The starting design is a 120-residue nanobody set against its target, the reverse transcriptase/retrotransposon-derived protein RNase H-like domain-containing protein of Austropuccinia psidii MF-1.

Target: MAVDRVKAFESLKQALTTTPLLLMPDFKIPFKLYIDASRDGLGAALHQVQIIKDKPVEGPICFLSRKIKPTEARYGASQMECLCIVWALEKLNYFLGGCVF

Starting nanobody: EVQLAESGGGLVEPGGSLRLSCAASGRILGIKSMGWGRQAPGKQRELVATIYRDGYITYVDSVKGRFTISRDNAKNTVYLQMNSLKPEDTAVYYCNALGRLSDGTLLLSWGQGTQVTVSS

Folding the sequences together gives this model.
């Protein structure tokens, strides 16, 4: 427990002090959405595949998370996935508003 | 990939009605939701209405009670019935679809848009 938290803290510290891998959104191309719905919480990651220095690079644009409400704890796996998708789209409304061709 | 074709936009007076249509084609089997967003000049695009595969529907608060999204599964088409239109509804309206790819990720696709103008 204490060792795992130290490793997690050092990993976060390294991410904050190094060149970030986050991409600026390109609203001319589609967004890829990864979702993860579990009893521990809902998660979403918004990605794109962009051409950078003539190579395709997939990278994250933003991450979202929230805890499960008590009323949601008894949902089945299919309902939890739908909940996660609905939640993610509503939260990403600000970021997903670009035009995609 | 999903192809989206919108229609039904136009010029209408305040209080009027329009019905938008969006037909989906291409790789339609993985679609989890279809819906509409809009973008006014100088503003960011916002999701307006979404209908999910299981029939669940969401609306942005500003259109609740005035707009109705519906779906014709046989035609792979969604509709947006817009009633009691106001000048603030003026925007380009874009159809969208969220589809699952073979690798399990979701892809959000948008159409080219149709202009709706509400003016006196």
């Amino acid at each position: 427990m204490a060792v795992d938290r130290v490793k997690a803290f050092e990993s976060l510290k390294q991410a904050l002090t190094t060149t970030p891998l986050l991409l600026m959104p390109d609203f001319k191309i589609p967004f890829k959405l990864y979702i993860d719905a579990s009893r521990d919480g809902l998660g979403a990651a918004l990605h794109q595949v962009q051409i950078i220095k003539d190579k395709p690079v997939e990278g994250p644009i933003c991450f979202l998370s929230r805890k499960i409400k008590p009323t949601e704890a008894r949902y089945g796996a299919s309902q939890m996935e739908c909940l996660c998708i609905v939640w993610a789209l509503e939260k990403l409304n600000y970021f997903l508003g670009g035009c995609v061709f | 990939e999903v192809q989206l074709a919108e229609s039904g936009g136009g010029l209408v007076e305040p209080g009027g009605s329009l019905r938008l249509s969006c037909a989906a084609s291409g790789r339609i089997l993985g679609i989890k939701s279809m819906g509409w967003g809009r973008q006014a000049p100088g503003k960011q695009r916002e999701l307006v209405a979404t209908i999910y595969r299981d029939g669940y529907i969401t609306y942005v608060d500003s259109v609740k009670g005035r707009f109705t999204i519906s779906r014709d599964n046989a035609k792979n088409t969604v509709y947006l019935q817009m009633n009691s239109l106001k000048p603030e509804d003026t925007a380009v309206y874009y159809c969208n679809a969220l589809g699952r790819l073979s690798d399990g990720t979701l892809l959000l696709s948008w159409g080219q848009g149709t202009q709706v103008t509400v003016s006196s």

Numbering runs sequentially along each chain, and residues are the nanobody's unless marked as the target's. All structures and outcomes here come from computation rather than experiment.

CDR3 lies along a target strand, with L106 and L108 making backbone hydrogen bonds to target L33 and F31. R100 and D103 form salt bridges with target E81 and K32, respectively. Framework L47 and CDR2 residues Y52 and Y56 cover the target's helical V86, L89 and N93. Each step is compared with the reference, the best design so far.

## Step 1: Positions 52, 98 and 108

Q: Y52 rests on target V86 and L89, L98 grazes target I85 and L89, and L108 pairs with target F31. What does Y52->N + L98->Q + L108->W do?

A: It is predicted to bind far worse, and no reliable pose emerges. Polar amides may suit the hydrophobic helix face poorly, and tryptophan may crowd the strand.

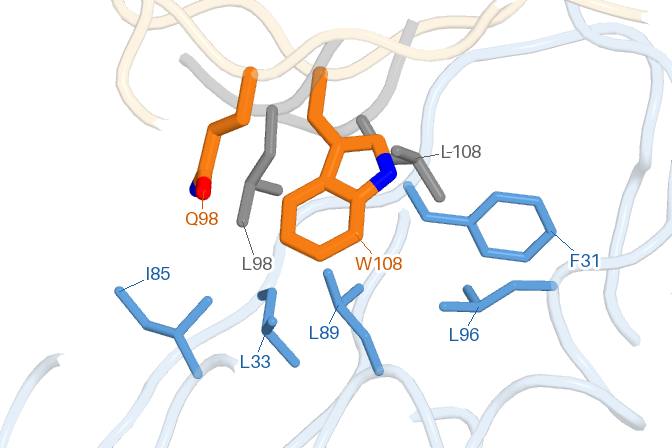
L108->W and L98->Q overlaid on the earlier pose near target F31, I85 and L89, with old side chains gray, new ones orange and target residues blue. Here and below, any dashes link polar atoms that lie close in one sampled model; the text counts only contacts that most of the models share.

## Step 2: Histidine and arginine

Q: How does Y52->H + L108->R fare at the same helix and strand contacts?

A: It underperforms badly in silico, again without a dependable pose. Both mutations bring polarity to hydrophobic surroundings, so either could be responsible.

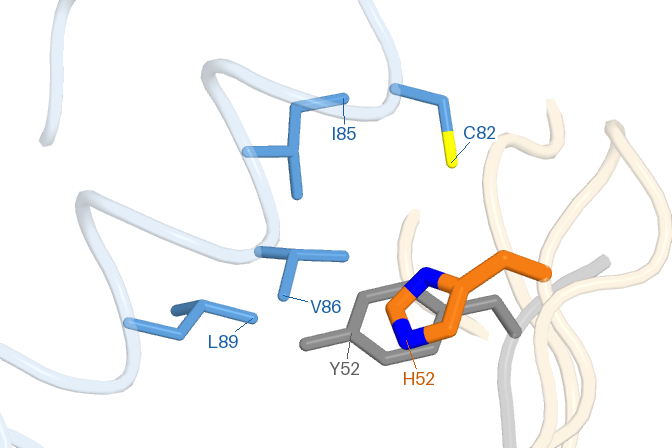
Y52->H beside target C82, I85, V86 and L89.

## Step 3: Positions 58 and 104

Q: T58 brushes target V86 and E90, while G104 has no lasting contact. What follows from T58->R + G104->T?

A: The pair is computed to be favorable and becomes the reference. R58 forms a salt bridge with target E90. T104 leans on target R5 and makes a backbone hydrogen bond to target I35, apparently extending the strand pairing. Either could supply the gain.

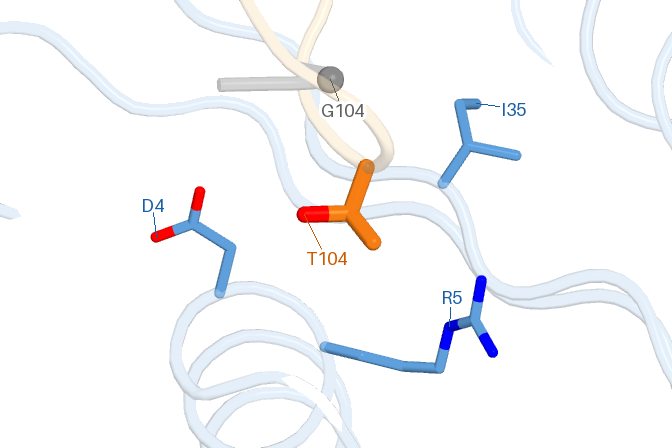
G104->T near target D4, R5 and I35, with the old binder overlaid on the new pose.

## Step 4: All three loops

Q: I28 is off the interface, R58 pairs with target E90, and L106 nestles against target L33, I35 and I85. What about I28->T + R58->T + L106->F?

A: This outperforms the reference in silico and replaces it. F106 keeps the backbone bond and contacts target I35, E81 and I85. The restored T58 hydrogen-bonds to target E90, T28 stays clear, and L98 eases off target L89. The larger ring may fill the space between strand and helix better, though its effect is not isolated.

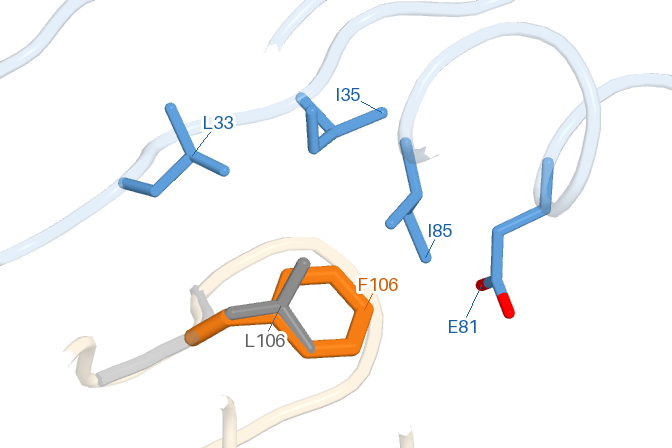
L106->F among target L33, I35, E81 and I85.

## Step 5: Shifting charge

Q: D54 and I57 have no stable target partner, and D103 now only skims target E81. Does D54->S + I57->K + D103->S matter?

A: Predicted binding is about the same, so the reference stays. S54 and K57 remain free, and S103 lightly touches target A2 and E81. These charges seem peripheral.

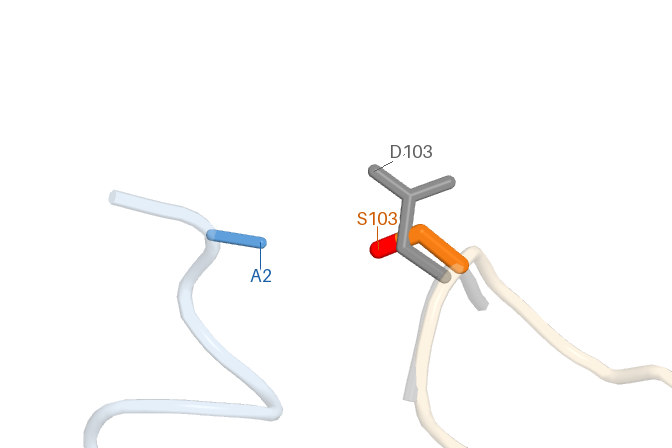
D103->S near target A2.

## Step 6: Positions 52, 107 and 108

Q: Y52 covers target V86 and L89, L107 lies on target P30 and K32, and L108 bonds to target F31. What comes of Y52->N + L107->W + L108->T?

A: It is predicted to bind worse. The pose shifts: N52 bonds to the backbone of target F101, W107 only grazes target F31, and T108 keeps its bond while meeting target L96. New contacts elsewhere apparently cannot offset the hydrogen bonds lost by L47 and T58 and the packing lost by Y56.

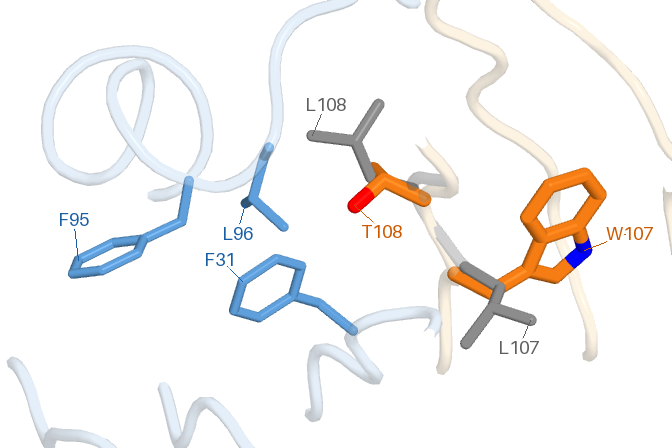
L108->T and L107->W near target F31, F95 and L96, with the old binder overlaid on the new pose.

## Step 7: Two serines

Q: R53 makes no regular contact, and D103 hardly reaches target E81. How does R53->S + D103->S compare?

A: It is computed to be neutral and is not kept. S53 stays unengaged, and S103 brushes target A2 and E81. The nanobody's K32 gains contact with target I85, to no evident benefit.

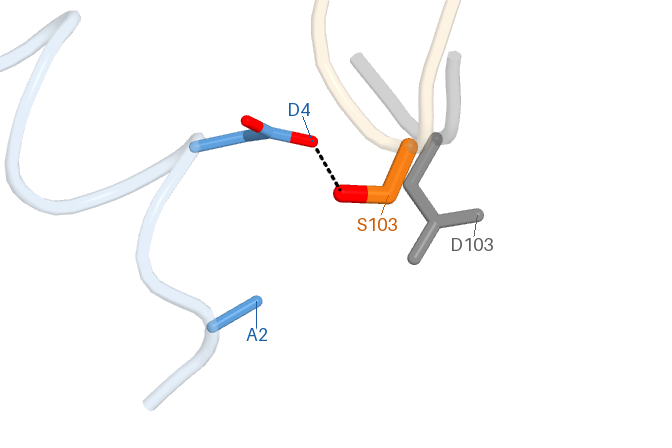
D103->S near target A2 and D4.

## Step 8: Positions 57 and 103

Q: With I57 off the interface and D103 at its rim, what does I57->K + D103->S do alone?

A: It roughly ties in silico, leaving the reference in place. K57 finds no partner and S103 skims target D4 and E81, suggesting again that this aspartate is dispensable.

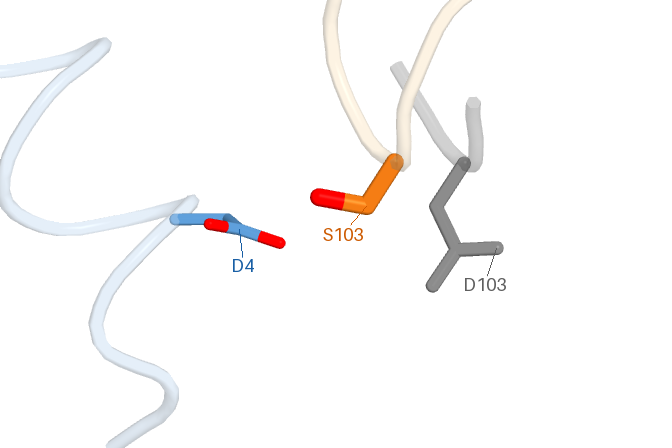
D103->S near target D4.

## Step 9: Aromatic to aliphatic

Q: Y52 sits on target V86 and L89, and F106 on target I35, E81 and I85. What happens with Y52->M + F106->V?

A: The result is computed to be strongly unfavorable. In a shifted pose, M52 just reaches target C82, V106 loses the backbone bond to target L33, and T58 leaves target E90. The smaller side chains probably cannot replace the rings' packing.

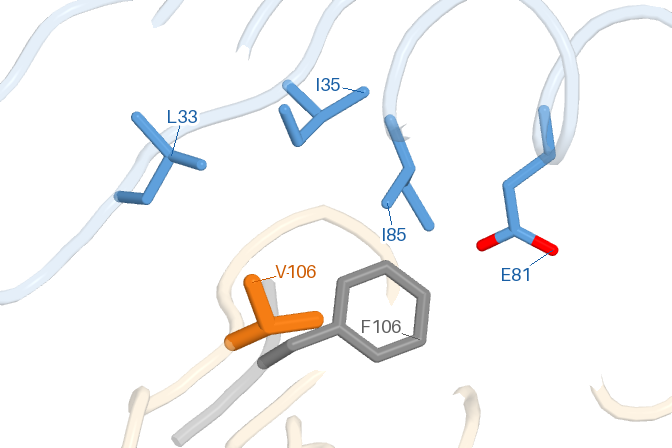
F106->V among target L33, I35, E81 and I85.

## Step 10: Along CDR3

Q: L98 grazes target L33, I85 and L89, F106 spans strand and helix, and L107 meets target P30 and K32. What of L98->N + F106->L + L107->R?

A: Predicted binding is far worse, with no trustworthy pose. Leucine at 106 served in the starting design, so suspicion falls more on polar N98 near hydrophobic residues and positive R107 near target K32.

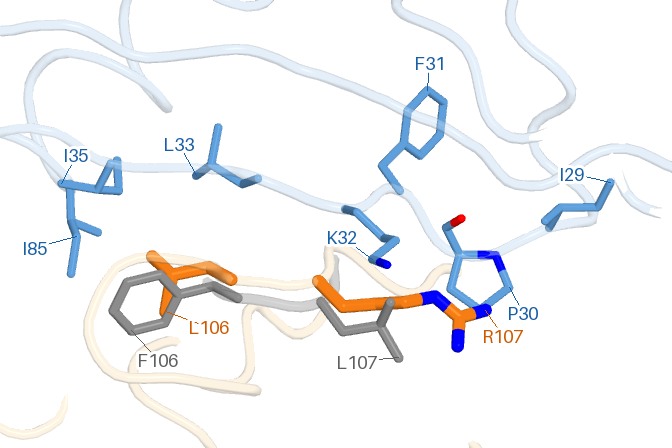
F106->L and L107->R overlaid on the earlier pose near target P30, K32, I35 and I85.

## Step 11: A hydroxyl and a methyl

Q: Y52 contacts target V86 and L89, and S109 brushes target P30. How does Y52->F + S109->T fare?

A: It underperforms in silico. F52 settles on target C82, I85 and V86, and T109 still brushes target P30. The nanobody's K32 and L98 gain packing on target I85, but T58 loses target E90. Tyrosine's hydroxyl may help position CDR2.

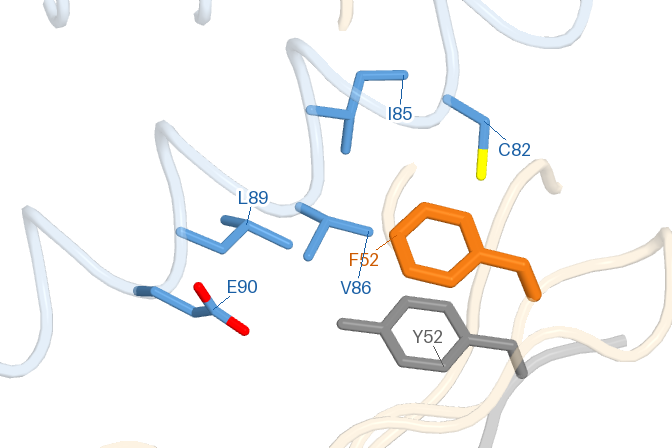
Y52->F beside target C82, I85, V86, L89 and E90.

## Step 12: Positions 58, 103 and 108

Q: T58 hydrogen-bonds to target E90, D103 skims target E81, and L108 pairs with target F31. What does T58->Y + D103->L + L108->F bring?

A: It is predicted to bind worse. F108 adds packing on target F31 and L89, and L103 stays marginal. Y58 touches target E90 without the hydrogen bond, a loss that may outweigh the added packing.

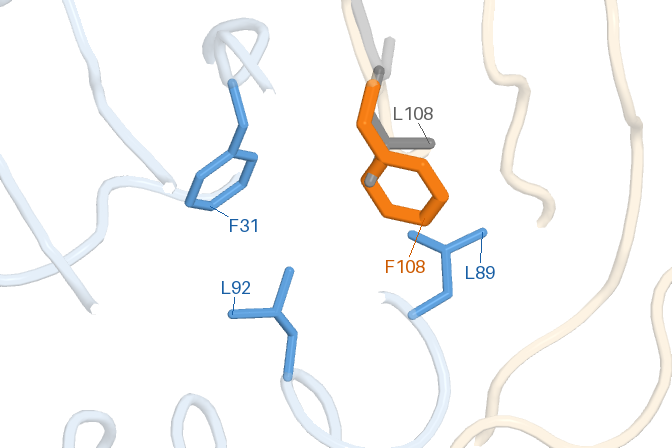
L108->F beside target F31, L89 and L92.

## Step 13: A ring and two glycines

Q: R100 forms a salt bridge with target E81, while D103 and S109 make only glancing contacts. What about R100->F + D103->G + S109->G?

A: This is computed to be highly unfavorable and yields no credible pose. Phenylalanine cannot make the salt bridge, and the glycines may loosen the loop.

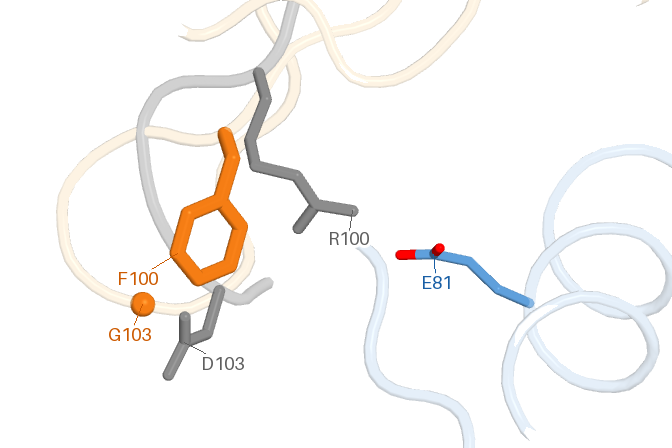
D103->G and R100->F near target E81.

## Step 14: Positions 104 and 106

Q: T104 bonds to the backbone of target I35, and F106 presses on target I35, E81 and I85. How does T104->F + F106->M compare?

A: It underperforms in silico. Both backbone bonds survive and F104 meets target R5, but M106 lacks the packing on target I35. A flexible chain probably fills this site less well than a ring.

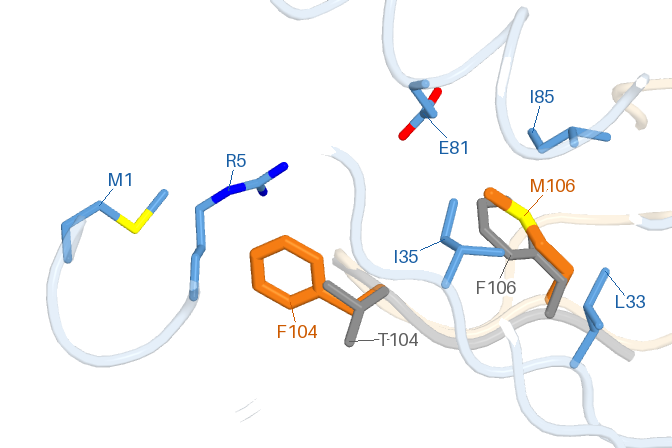
F106->M and T104->F near target R5, L33, I35, E81 and I85.

## Step 15: Positions 100 and 108

Q: R100 pairs with target E81, and L108 with the backbone of target F31. What follows from R100->N + L108->H?

A: It is predicted to bind far worse. H108 keeps the backbone bond, but short, neutral N100 loses touch with the target. The missing salt bridge is a likely cause, though histidine's polarity may contribute.

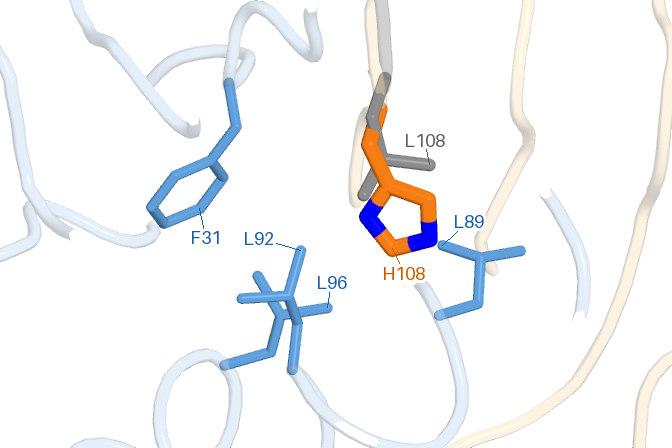
L108->H beside target F31, L89, L92 and L96.

## Step 16: Positions 98, 100 and 105

Q: L98 lightly touches target L33, I85 and L89, R100 engages target E81, and T105 rests on target Y34. What does L98->I + R100->Y + T105->V do?

A: It underperforms heavily in silico, with no reliable pose to inspect. The mutations at 98 and 105 preserve size, so losing the arginine's charge is the likeliest explanation.

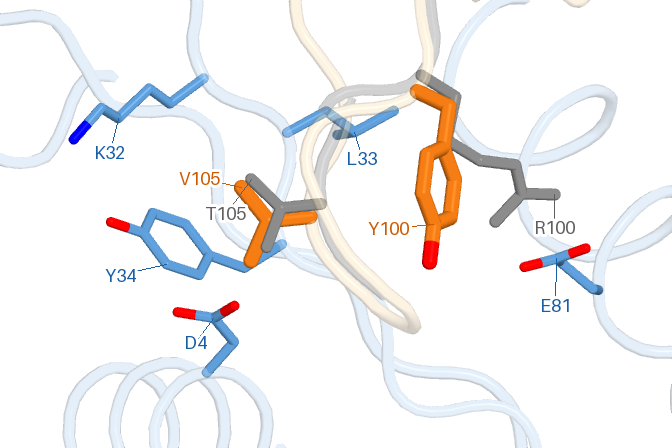
T105->V and R100->Y near target K32, Y34 and E81.

## Step 17: Positions 33, 56 and 108

Q: S33 grazes target L89, Y56 lies on target V86, and L108 bonds to target F31. What comes of S33->G + Y56->E + L108->P?

A: The set is computed to be very unfavorable, and its pose is uncertain. Proline lacks a backbone NH and may disrupt strand pairing, while glutamate would put charge beside a hydrophobic residue.

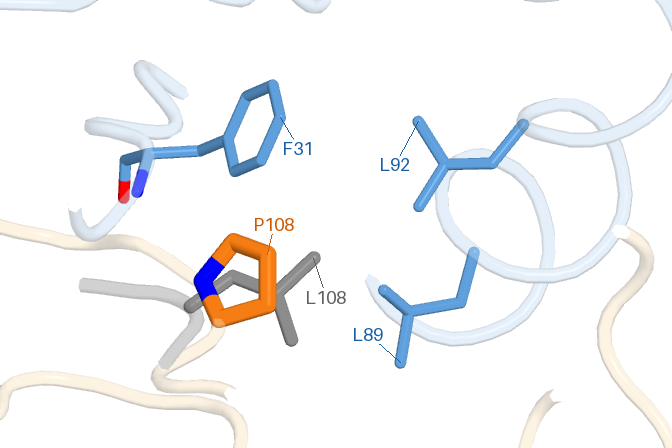
L108->P overlaid on the earlier pose near target F31, L89 and L92.

## What this target wants

The best design is the reference from step 4. It carries I28->T + G104->T + L106->F and is predicted to bind far better than the start, with moderate confidence in the modelled interface.

Final nanobody: EVQLAESGGGLVEPGGSLRLSCAASGRTLGIKSMGWGRQAPGKQRELVATIYRDGYITYVDSVKGRFTISRDNAKNTVYLQMNSLKPEDTAVYYCNALGRLSDTTFLLSWGQGTQVTVSS

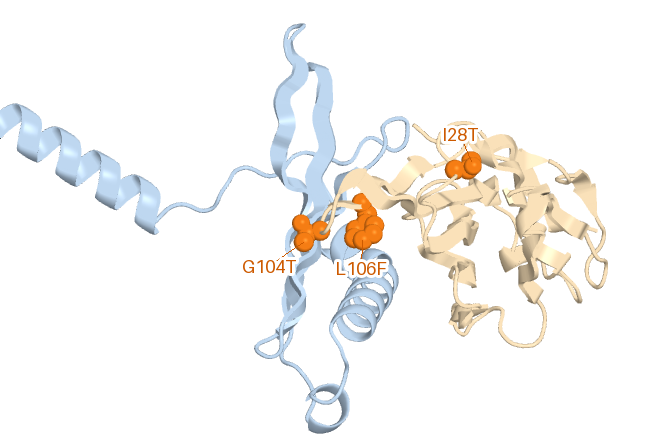
The final complex, with the target pale blue, the binder pale orange and side chains that differ from the start as orange spheres.

The predictions favor a CDR3 whose backbone pairs with target I35, L33 and F31 through positions 104, 106 and 108. They prefer threonine at 104, phenylalanine at 106 between strand and helix, and leucines at 107 and 108. Along the helix, they favor positive R100 at target E81, aromatic Y52 and Y56 over target V86, and a hydrogen-bonding partner such as T58 for target E90. Framework Q44, R45, L47 and W110 complete the interface.

Positions 53, 54, 57 and 103 appear tolerant of the polar replacements tried. The predictions argue against replacing R100 or Y52, giving up the ring at 106, or putting polar residues or proline into the hydrophobic contacts. Because every step combines mutations, these preferences for individual positions remain inferences.